# Designing a minibinder against a DUF1905 protein

The surface that this binder covers is a face of beta strands, rich in aromatic side chains and bordered by loops and a piece of helix. It belongs to a DUF1905 domain-containing protein from Campylobacterota, and the sequence used may be a single domain of that protein. Every structure and binding effect described here is predicted by computation, not measured.

Target sequence: MCNTIQKSYKFKSVLIQPNGWVFAPLPSSLKIEAVHPFGRTPIVATIDNNSWNTSIWTQKDGQSMIAIPKKIRGSLCKGDTVKIKFIFDHDRFV

The starting design, a helical minibinder of 64 residues: GLAEVEYELRRVKEGVARGSMALRRARRELSRLMRRVVAAEDERYLRFFFEIMDALKEVERMMQ

The predicted pose of the binder on its target:
């Protein structure tokens, strides 16, 4: 699906760091259907022109979030607001 | 690696569910696993991050 035009999603999120990993929670208005076990849905995410392959993790209570690796977030930390764009990575749905 | 974390997490969760592991030990083991998962900096471990976080909350609830 390398050349398929896909809908992109955008949101702002305040970063959290519950136990060392930094996450960007998704707004509840974005309903994410888990594709793989443990609530995982593959995406390609972008912050400030830095794109990376990752996943949305949706917990049993419906909360969804994206982990922001150290190499992507740089100096951003918990409490900072970020703008995130993502597209679903359908090639990894199988 | 991933298999070790999965095995150790299962042992702790089963020990707590059956009452065969002391809650303070379970909390200690879960905290050690969480530090390992965070230190890996590898998204393949993220399912374990969420599982361990839930398990810690349950153990701490049971200790009250």
């Amino acid at each position: 699906m390398c050349n398929t035009i896909q809908k992109s999603y955008k949101f702002k999120s305040v970063l959290i760091q519950p136990n060392g990993w930094v996450f960007a929670p998704l707004p509840s208005s974005l309903k994410i259907e888990a594709v793989h076990p443990f609530g995982r849905t593959p995406i390609v995410a972008t912050i400030d022109n830095n794109s990376w392959n990752t996943s949305i993790w949706t917990q049993k209570d419906g909360q969804s979030m994206i982990a922001i690796p150290k190499k992507i977030r740089g100096s951003l930390c918990k409490g900072d607001t970020v703008k995130i764009k993502f597209i679903f990575d359908h090639d990894r749905f199988v | 690696g991933l298999a070790e974390v999965e095995y150790e997490l299962r042992r702790v969760k089963e020990g707590v569910a059956r009452g065969s592991m002391a809650l303070r030990r379970a909390r200690r083991e879960l905290s050690r696993l969480m530090r390992r998962v965070v230190a890996a900096e590898d998204e393949r471990y993220l399912r374990f991050f969420f599982e361990i976080m839930d398990a810690l909350k349950e153990v701490e609830r049971m200790m009250q």

The binder's second helix lies against the target loop running from Pro18 to Trp21, and its third helix crosses the strands around the target's Phe23 and Trp57. Each step makes substitutions in the best design so far, called the reference, and is judged against it.

## Step 1

What happens when the binder's Phe50 is changed to Gly? The modelled interface deteriorates sharply. In the reference, this ring extends from the third helix to rest against the target's Phe23, Trp57, Gln59 and Met65. With glycine, the binder can no longer be placed reliably on the target. Glycine offers no side chain to cover that largely nonpolar patch and also tends to loosen helices, so both effects may contribute.

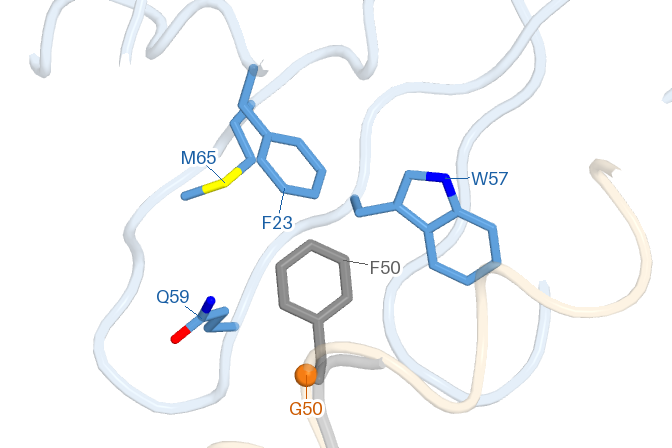
Phe50 to Gly, with the variant laid onto the earlier design's pose near the target's Phe23, Trp57, Gln59 and Met65 (old side chain gray, new residue orange, target residues blue). Only one of the repeated predictions is pictured each time, with dashes for its possible hydrogen bonds; a bond that most other predictions lack is treated as absent in the text.

## Step 2

How does the design respond to changing Glu43 to Pro, at the start of the third helix? Predicted affinity is much lower. The glutamate lies against the target's Thr54 and forms a hydrogen bond with it, whereas the variant has no dependable docked position. Proline's side chain cannot make that bond, and its ring restricts the backbone, either of which could account for the result.

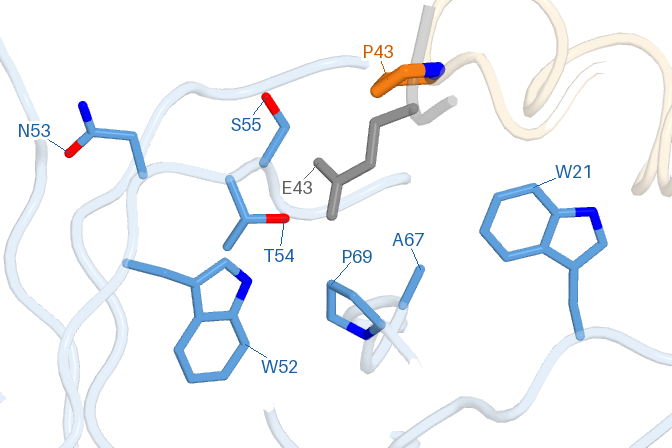
Glu43 to Pro, shown with the target's Trp21, Trp52, Thr54, Ser55 and neighbouring residues.

## Step 3

What about changing Arg47 to Pro, one turn further along that helix? This brings a large predicted gain, and the variant becomes the reference. Proline sits against the target's Phe38 and Trp57, just as arginine did, while the binder's Leu46 loses its contact with the target's Ala67.

Since the partners at position 47 are unchanged, the contacts alone do not explain the gain. Proline rings often stack well on aromatic faces, and this compact, rigid shape may fit especially well here, or may favorably adjust the early part of the helix.

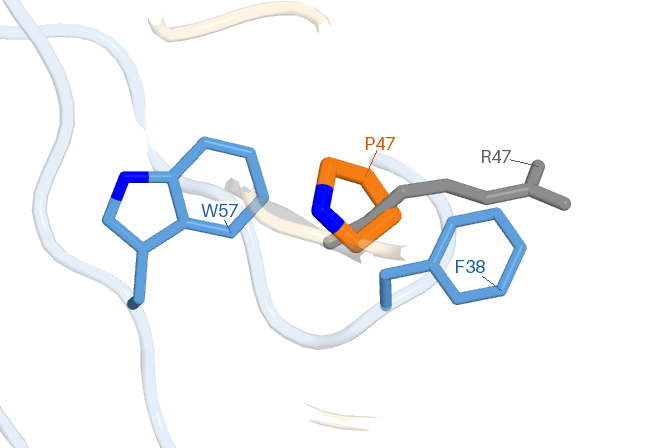
Arg47 to Pro beside the target's Phe38 and Trp57.

## Step 4

What follows from changing Val38 to Leu together with Met53 to Ala? The pair is far inferior by the score. In the reference, Val38 in the second helix rests on the target's Gly20, and Met53 in the third only grazes the target's Pro18 and Asn19. The variant's placement is uncertain. A longer leucine might crowd the target loop, but neither substitution is tested alone, so their effects cannot be separated.

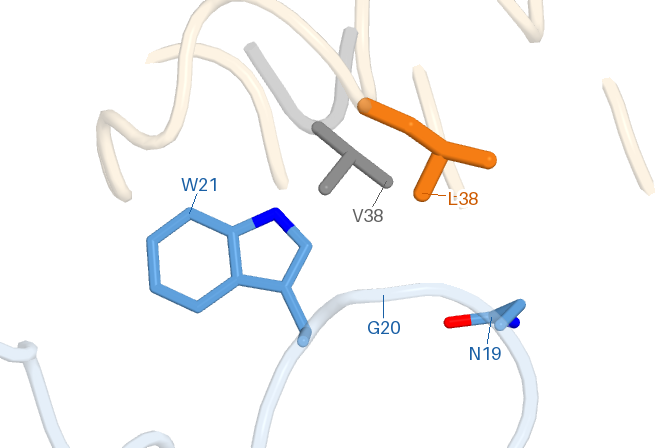
Val38 to Leu near the target's Asn19, Gly20 and Trp21.

## Step 5

Does changing Ala39 to Glu, in the second helix, make a difference? Predicted affinity is essentially unchanged, and the reference keeps its alanine. Neither side chain makes lasting contact with the target, so the added charge probably just faces solvent.

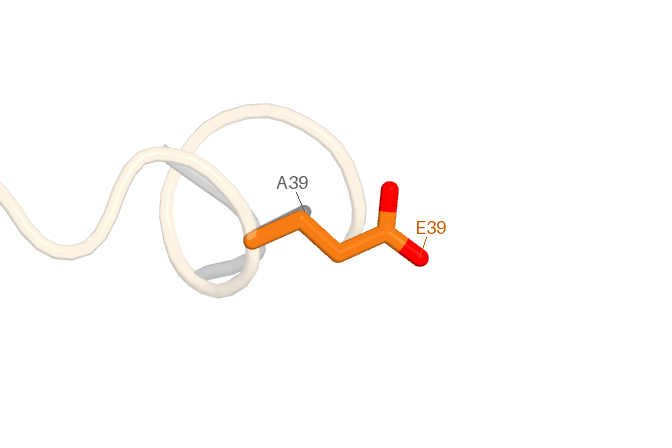
Ala39 to Glu, with no target residue close enough to be drawn.

## Step 6

What is the effect of changing Asp42 to Asn along with Phe50 to His? Together they are expected to reduce affinity greatly. Asp42, in the loop before the third helix, only brushes the target's Trp21, while Phe50 covers the patch around the target's Phe23 and Trp57. No convincing complex emerges for the variant. Histidine keeps a flat ring, but a smaller, more polar one that may suit this patch poorly. The loss of charge at position 42 could also matter.

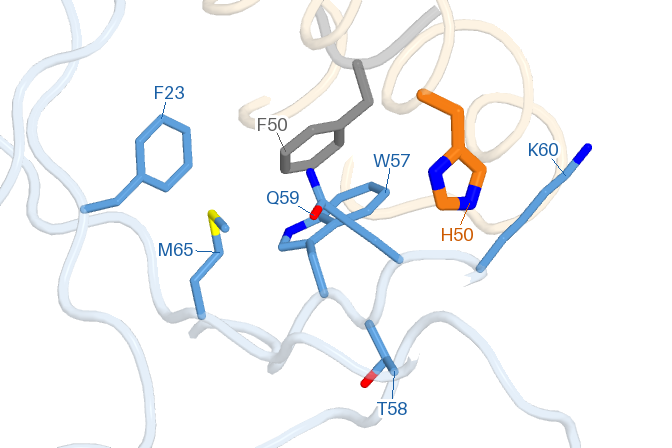
Phe50 to His, shown with the target's Phe23, Trp57, Gln59, Met65 and nearby residues.

## Step 7

How does the binder fare on changing Leu46 to Ala and Phe50 to Leu? The predicted loss is large. These positions lie a turn apart on the third helix: Leu46 nestles against the target's Trp21, Phe23 and Trp57, and Phe50 shares the latter two partners. With both side chains shortened, the prediction finds no settled binding mode. Both replacements are hydrophobic, which suggests that volume and shape matter as well, though the share of each substitution is unknown.

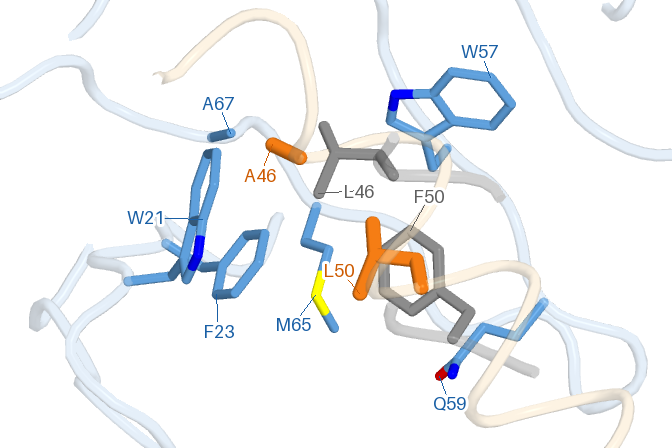
Leu46 to Ala and Phe50 to Leu, with the target's Trp21, Phe23, Trp57, Gln59, Met65 and Ala67.

## Step 8

And what of changing Phe50 to Asn on its own? Predicted affinity falls steeply. The ring's contacts with the target's Phe23, Trp57, Gln59 and Met65 give way to an arrangement too uncertain to interpret. A short, polar amide covers little surface and is costly to bury without hydrogen-bond partners, so it is probably a poor match for these aromatic rings and the methionine.

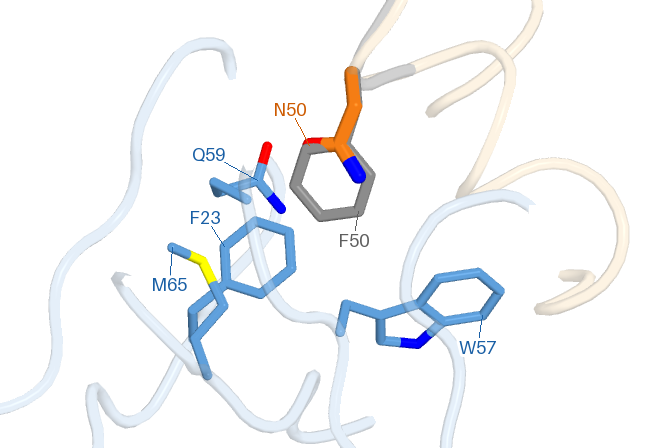
Phe50 to Asn, with the variant laid onto the earlier design's pose beside the target's Phe23, Trp57, Gln59 and Met65.

## Step 9

What comes of changing Leu46 to Ile and Phe50 to Thr? The modelled interface deteriorates severely. The original pair spans the target's aromatic cluster of Trp21, Phe23 and Trp57, but the new pair yields no trustworthy placement. Both replacements branch close to the backbone, which alters their reach and suits a helix less well, and threonine is much smaller than phenylalanine. The change at position 50 might be sufficient, so this step says little about isoleucine itself.

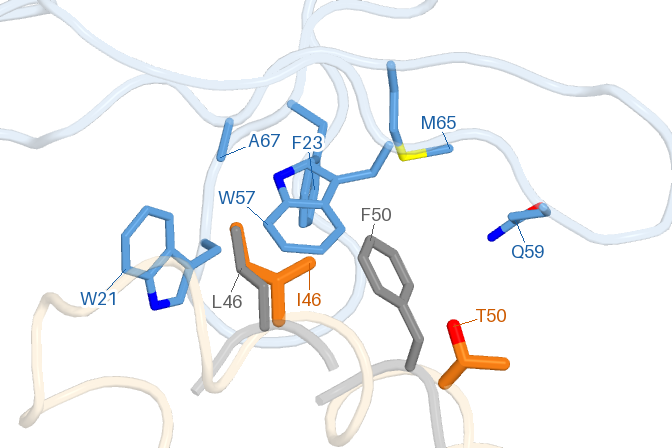
Leu46 to Ile and Phe50 to Thr, with the target's Trp21, Phe23, Trp57, Gln59, Met65 and Ala67.

## Step 10

What does changing Met53 to Arg do, further along the third helix? It is expected to enhance affinity, and it is carried into the reference. Methionine makes only glancing contact with the target's Pro18 and Asn19, whereas arginine forms a hydrogen bond with the target's Gln59. Its long side chain and polar tip seem to turn an underused position at the edge of the interface into a specific contact.

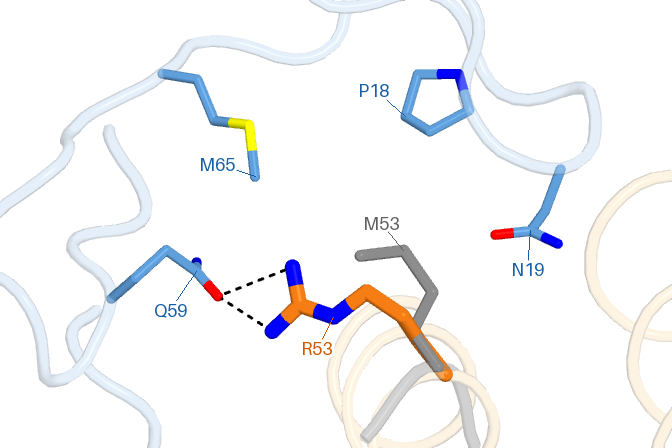
Met53 to Arg among the target's Pro18, Asn19, Gln59 and Met65.

## Step 11

How does changing the binder's Gly19 to Arg turn out? The variant is inferior by the score. This position lies in the loop after the first helix and has no persistent target contact with either residue, so the interface offers no direct explanation. Glycine can adopt backbone angles that other residues find strained, and the turn may depend on that freedom.

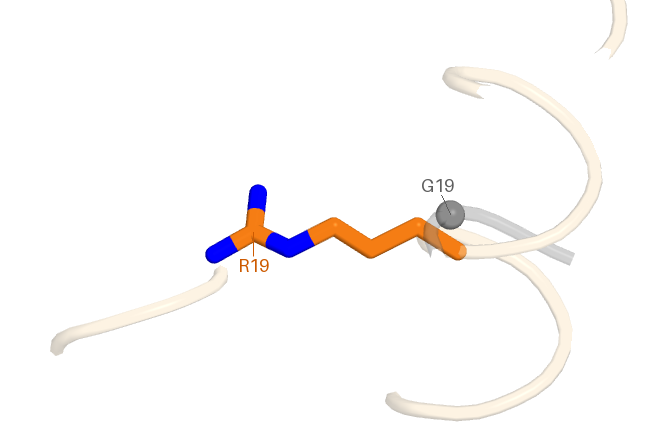
Gly19 to Arg, with the old binder laid onto the new pose and no target residue near enough to be drawn.

## Step 12

What happens on changing Leu46 to Phe, with nothing else altered? Predicted affinity is far lower. Leucine fits against the target's Trp21, Phe23 and Trp57, but with phenylalanine the binder has no well-defined position. An aromatic neighbourhood does not necessarily welcome another ring. This space seems to select for leucine's particular size and shape, and a larger, flat side chain may keep the helix from seating.

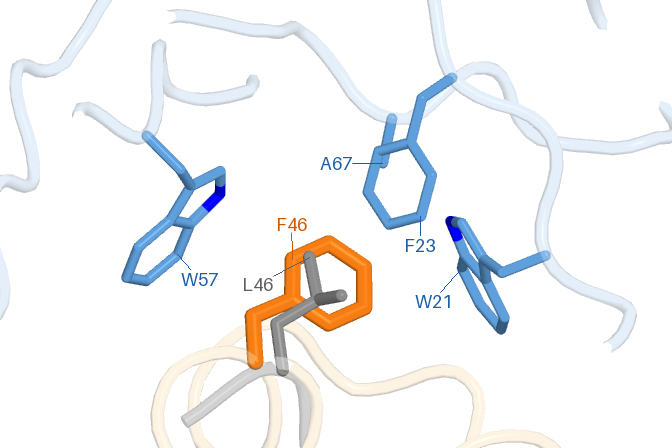
Leu46 to Phe, shown with the target's Trp21, Phe23, Trp57 and Ala67.

## Step 13

Where does changing Leu46 to Val together with Phe49 to Arg lead? The result is a large predicted loss. In the reference, Phe49 in the third helix lies against the target's Asn19, Trp21 and Phe23, sharing those aromatic partners with Leu46. The variant cannot be docked with any certainty. Valine shortens one side chain while arginine brings a charge to the other, and either could disturb this continuous nonpolar surface.

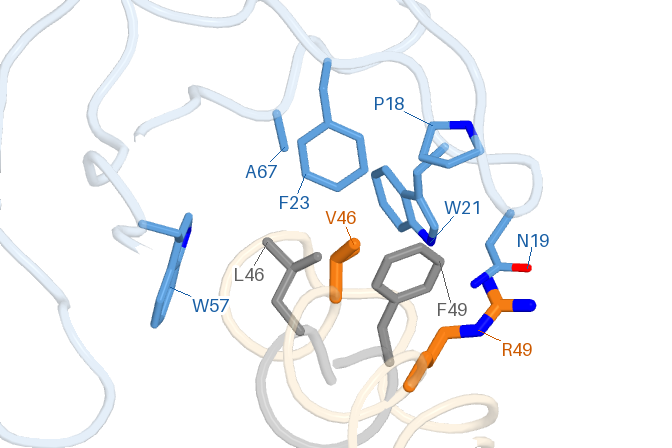
Leu46 to Val and Phe49 to Arg, with the target's Pro18, Asn19, Trp21, Phe23, Trp57 and Ala67.

## Step 14

What if the only substitution is Phe49 to Glu? The modelled interface deteriorates markedly. Glutamate still touches the target's Asn19 but loses the contacts that phenylalanine made with Trp21 and Phe23, probably because a carboxylate is a poor partner for those ring faces.

The disturbance also spreads. The binder's Val37 leaves the target's Trp21, its Phe50 leaves Gln59, and its Glu43 trades close packing against Thr54 for contact with Trp21. This suggests that Phe49 helps hold the whole binder in position.

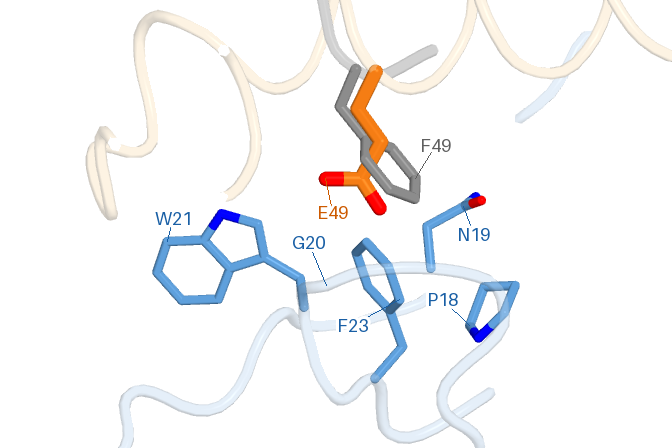
Phe49 to Glu beside the target's Pro18, Asn19, Gly20, Trp21 and Phe23.

## Step 15

How does the design respond to changing Phe50 to Gln? This substitution is expected to reduce affinity substantially. The reference's packing against the target's Phe23, Trp57, Gln59 and Met65 is replaced by no reliable arrangement. Glutamine is longer than asparagine and more comfortable in a helix, yet the outcome is alike, which points to the missing broad, nonpolar ring as the common cause.

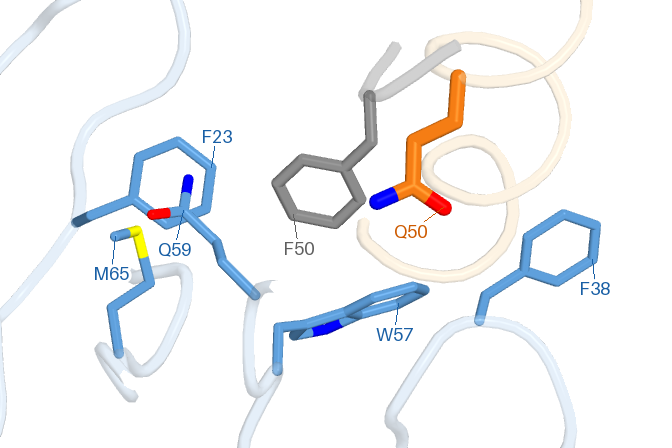
Phe50 to Gln, shown with the target's Phe23, Phe38, Trp57, Gln59 and Met65.

## Step 16

What results from changing Gly15 to Ala and Met34 to Asn? The modelled interface improves, and both substitutions enter the reference. In the second helix, Met34 simply leans on the target's Asn19, while Asn34 forms a hydrogen bond to that residue's backbone. The binder's Glu41 also comes against the target's Lys70, restoring a salt bridge that the starting design had.

Position 15, in the first helix, stays clear of the target, although alanine may stabilize that helix. The new polar contacts and a steadier fold are both plausible causes, and neither substitution can take the credit alone.

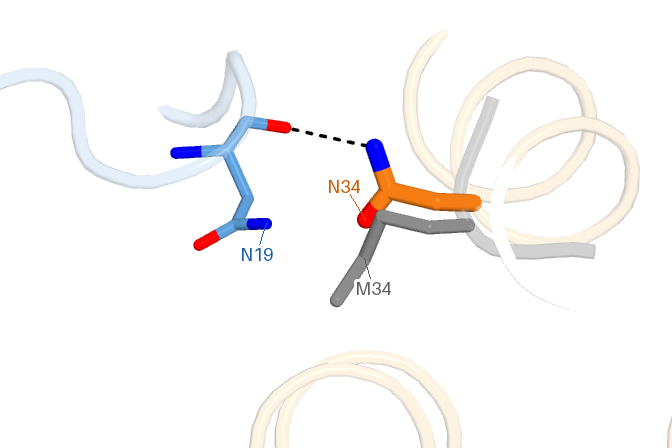
Met34 to Asn beside the target's Asn19.

## Step 17

What is the effect of changing Pro47 to Leu? The variant is far inferior by the score. Proline rests on the target's Phe38 and Trp57, whereas leucine leaves the binder's placement in doubt. Since arginine also supported a complex here, hydrophobicity alone cannot explain the preference. Leucine's branched shape may fit these rings less well than either a slender chain or a compact ring, and proline's influence on the backbone may count too.

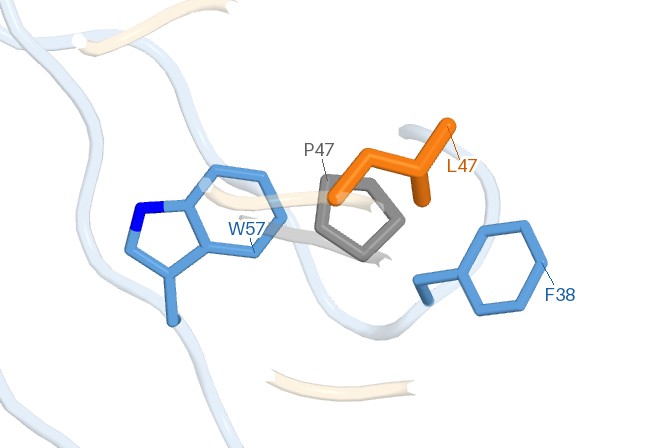
Pro47 to Leu beside the target's Phe38 and Trp57.

## The resulting design

The best design overall is the reference from step 16, which carries Gly15 to Ala, Met34 to Asn, Arg47 to Pro and Met53 to Arg. Its predicted affinity is much higher than that of the starting design, and its interface is modelled with confidence.

Final sequence: GLAEVEYELRRVKEAVARGSMALRRARRELSRLNRRVVAAEDERYLPFFFEIRDALKEVERMMQ

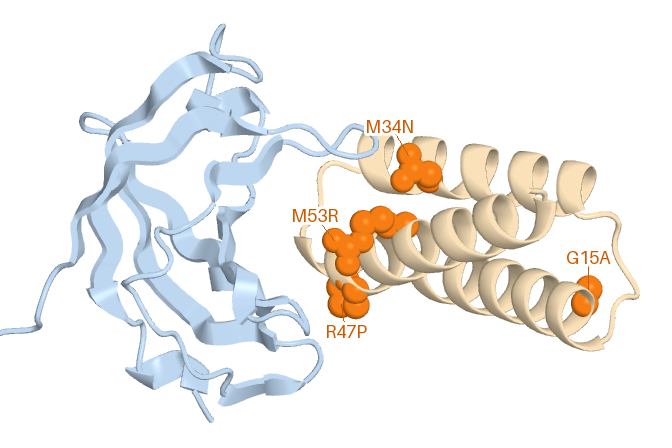
The whole final complex, with the target pale blue, the binder pale orange and the side chains that differ from the start as orange spheres.

## What this target wants from a binder

The predictions favor a closely fitted nonpolar core on the binder's third helix. Leu46 supplies a medium-sized aliphatic side chain for the target's Trp21, Phe23 and Trp57. Phe49 and Phe50 supply broad rings, the first for Trp21 and Phe23 and the second for Phe23, Trp57, Gln59 and Met65. Against the target's Phe38 and Trp57, proline is the preferred residue of those tried at position 47. On the second helix, the binder's Val37 and Val38 extend the packing to the target's Trp21 and Gly20.

Around this core, the models favor polar side chains with specific partners: the binder's Glu43 with the target's Thr54, Arg53 with Gln59, Glu41 with Lys70, and Asn34 with the backbone of Asn19. Asn34 is tested only alongside Ala15, and Glu41 is never varied, so their individual contributions are less certain.

The predictions argue against glycine or polar amides at binder position 50, a negative charge at 49, a bulky ring at 46, leucine at 47 and proline at 43. Shrinking positions 46 and 50 together is also disfavored. Away from the target, position 39 tolerates glutamate, while the loop at position 19 is predicted to do better with glycine than with arginine.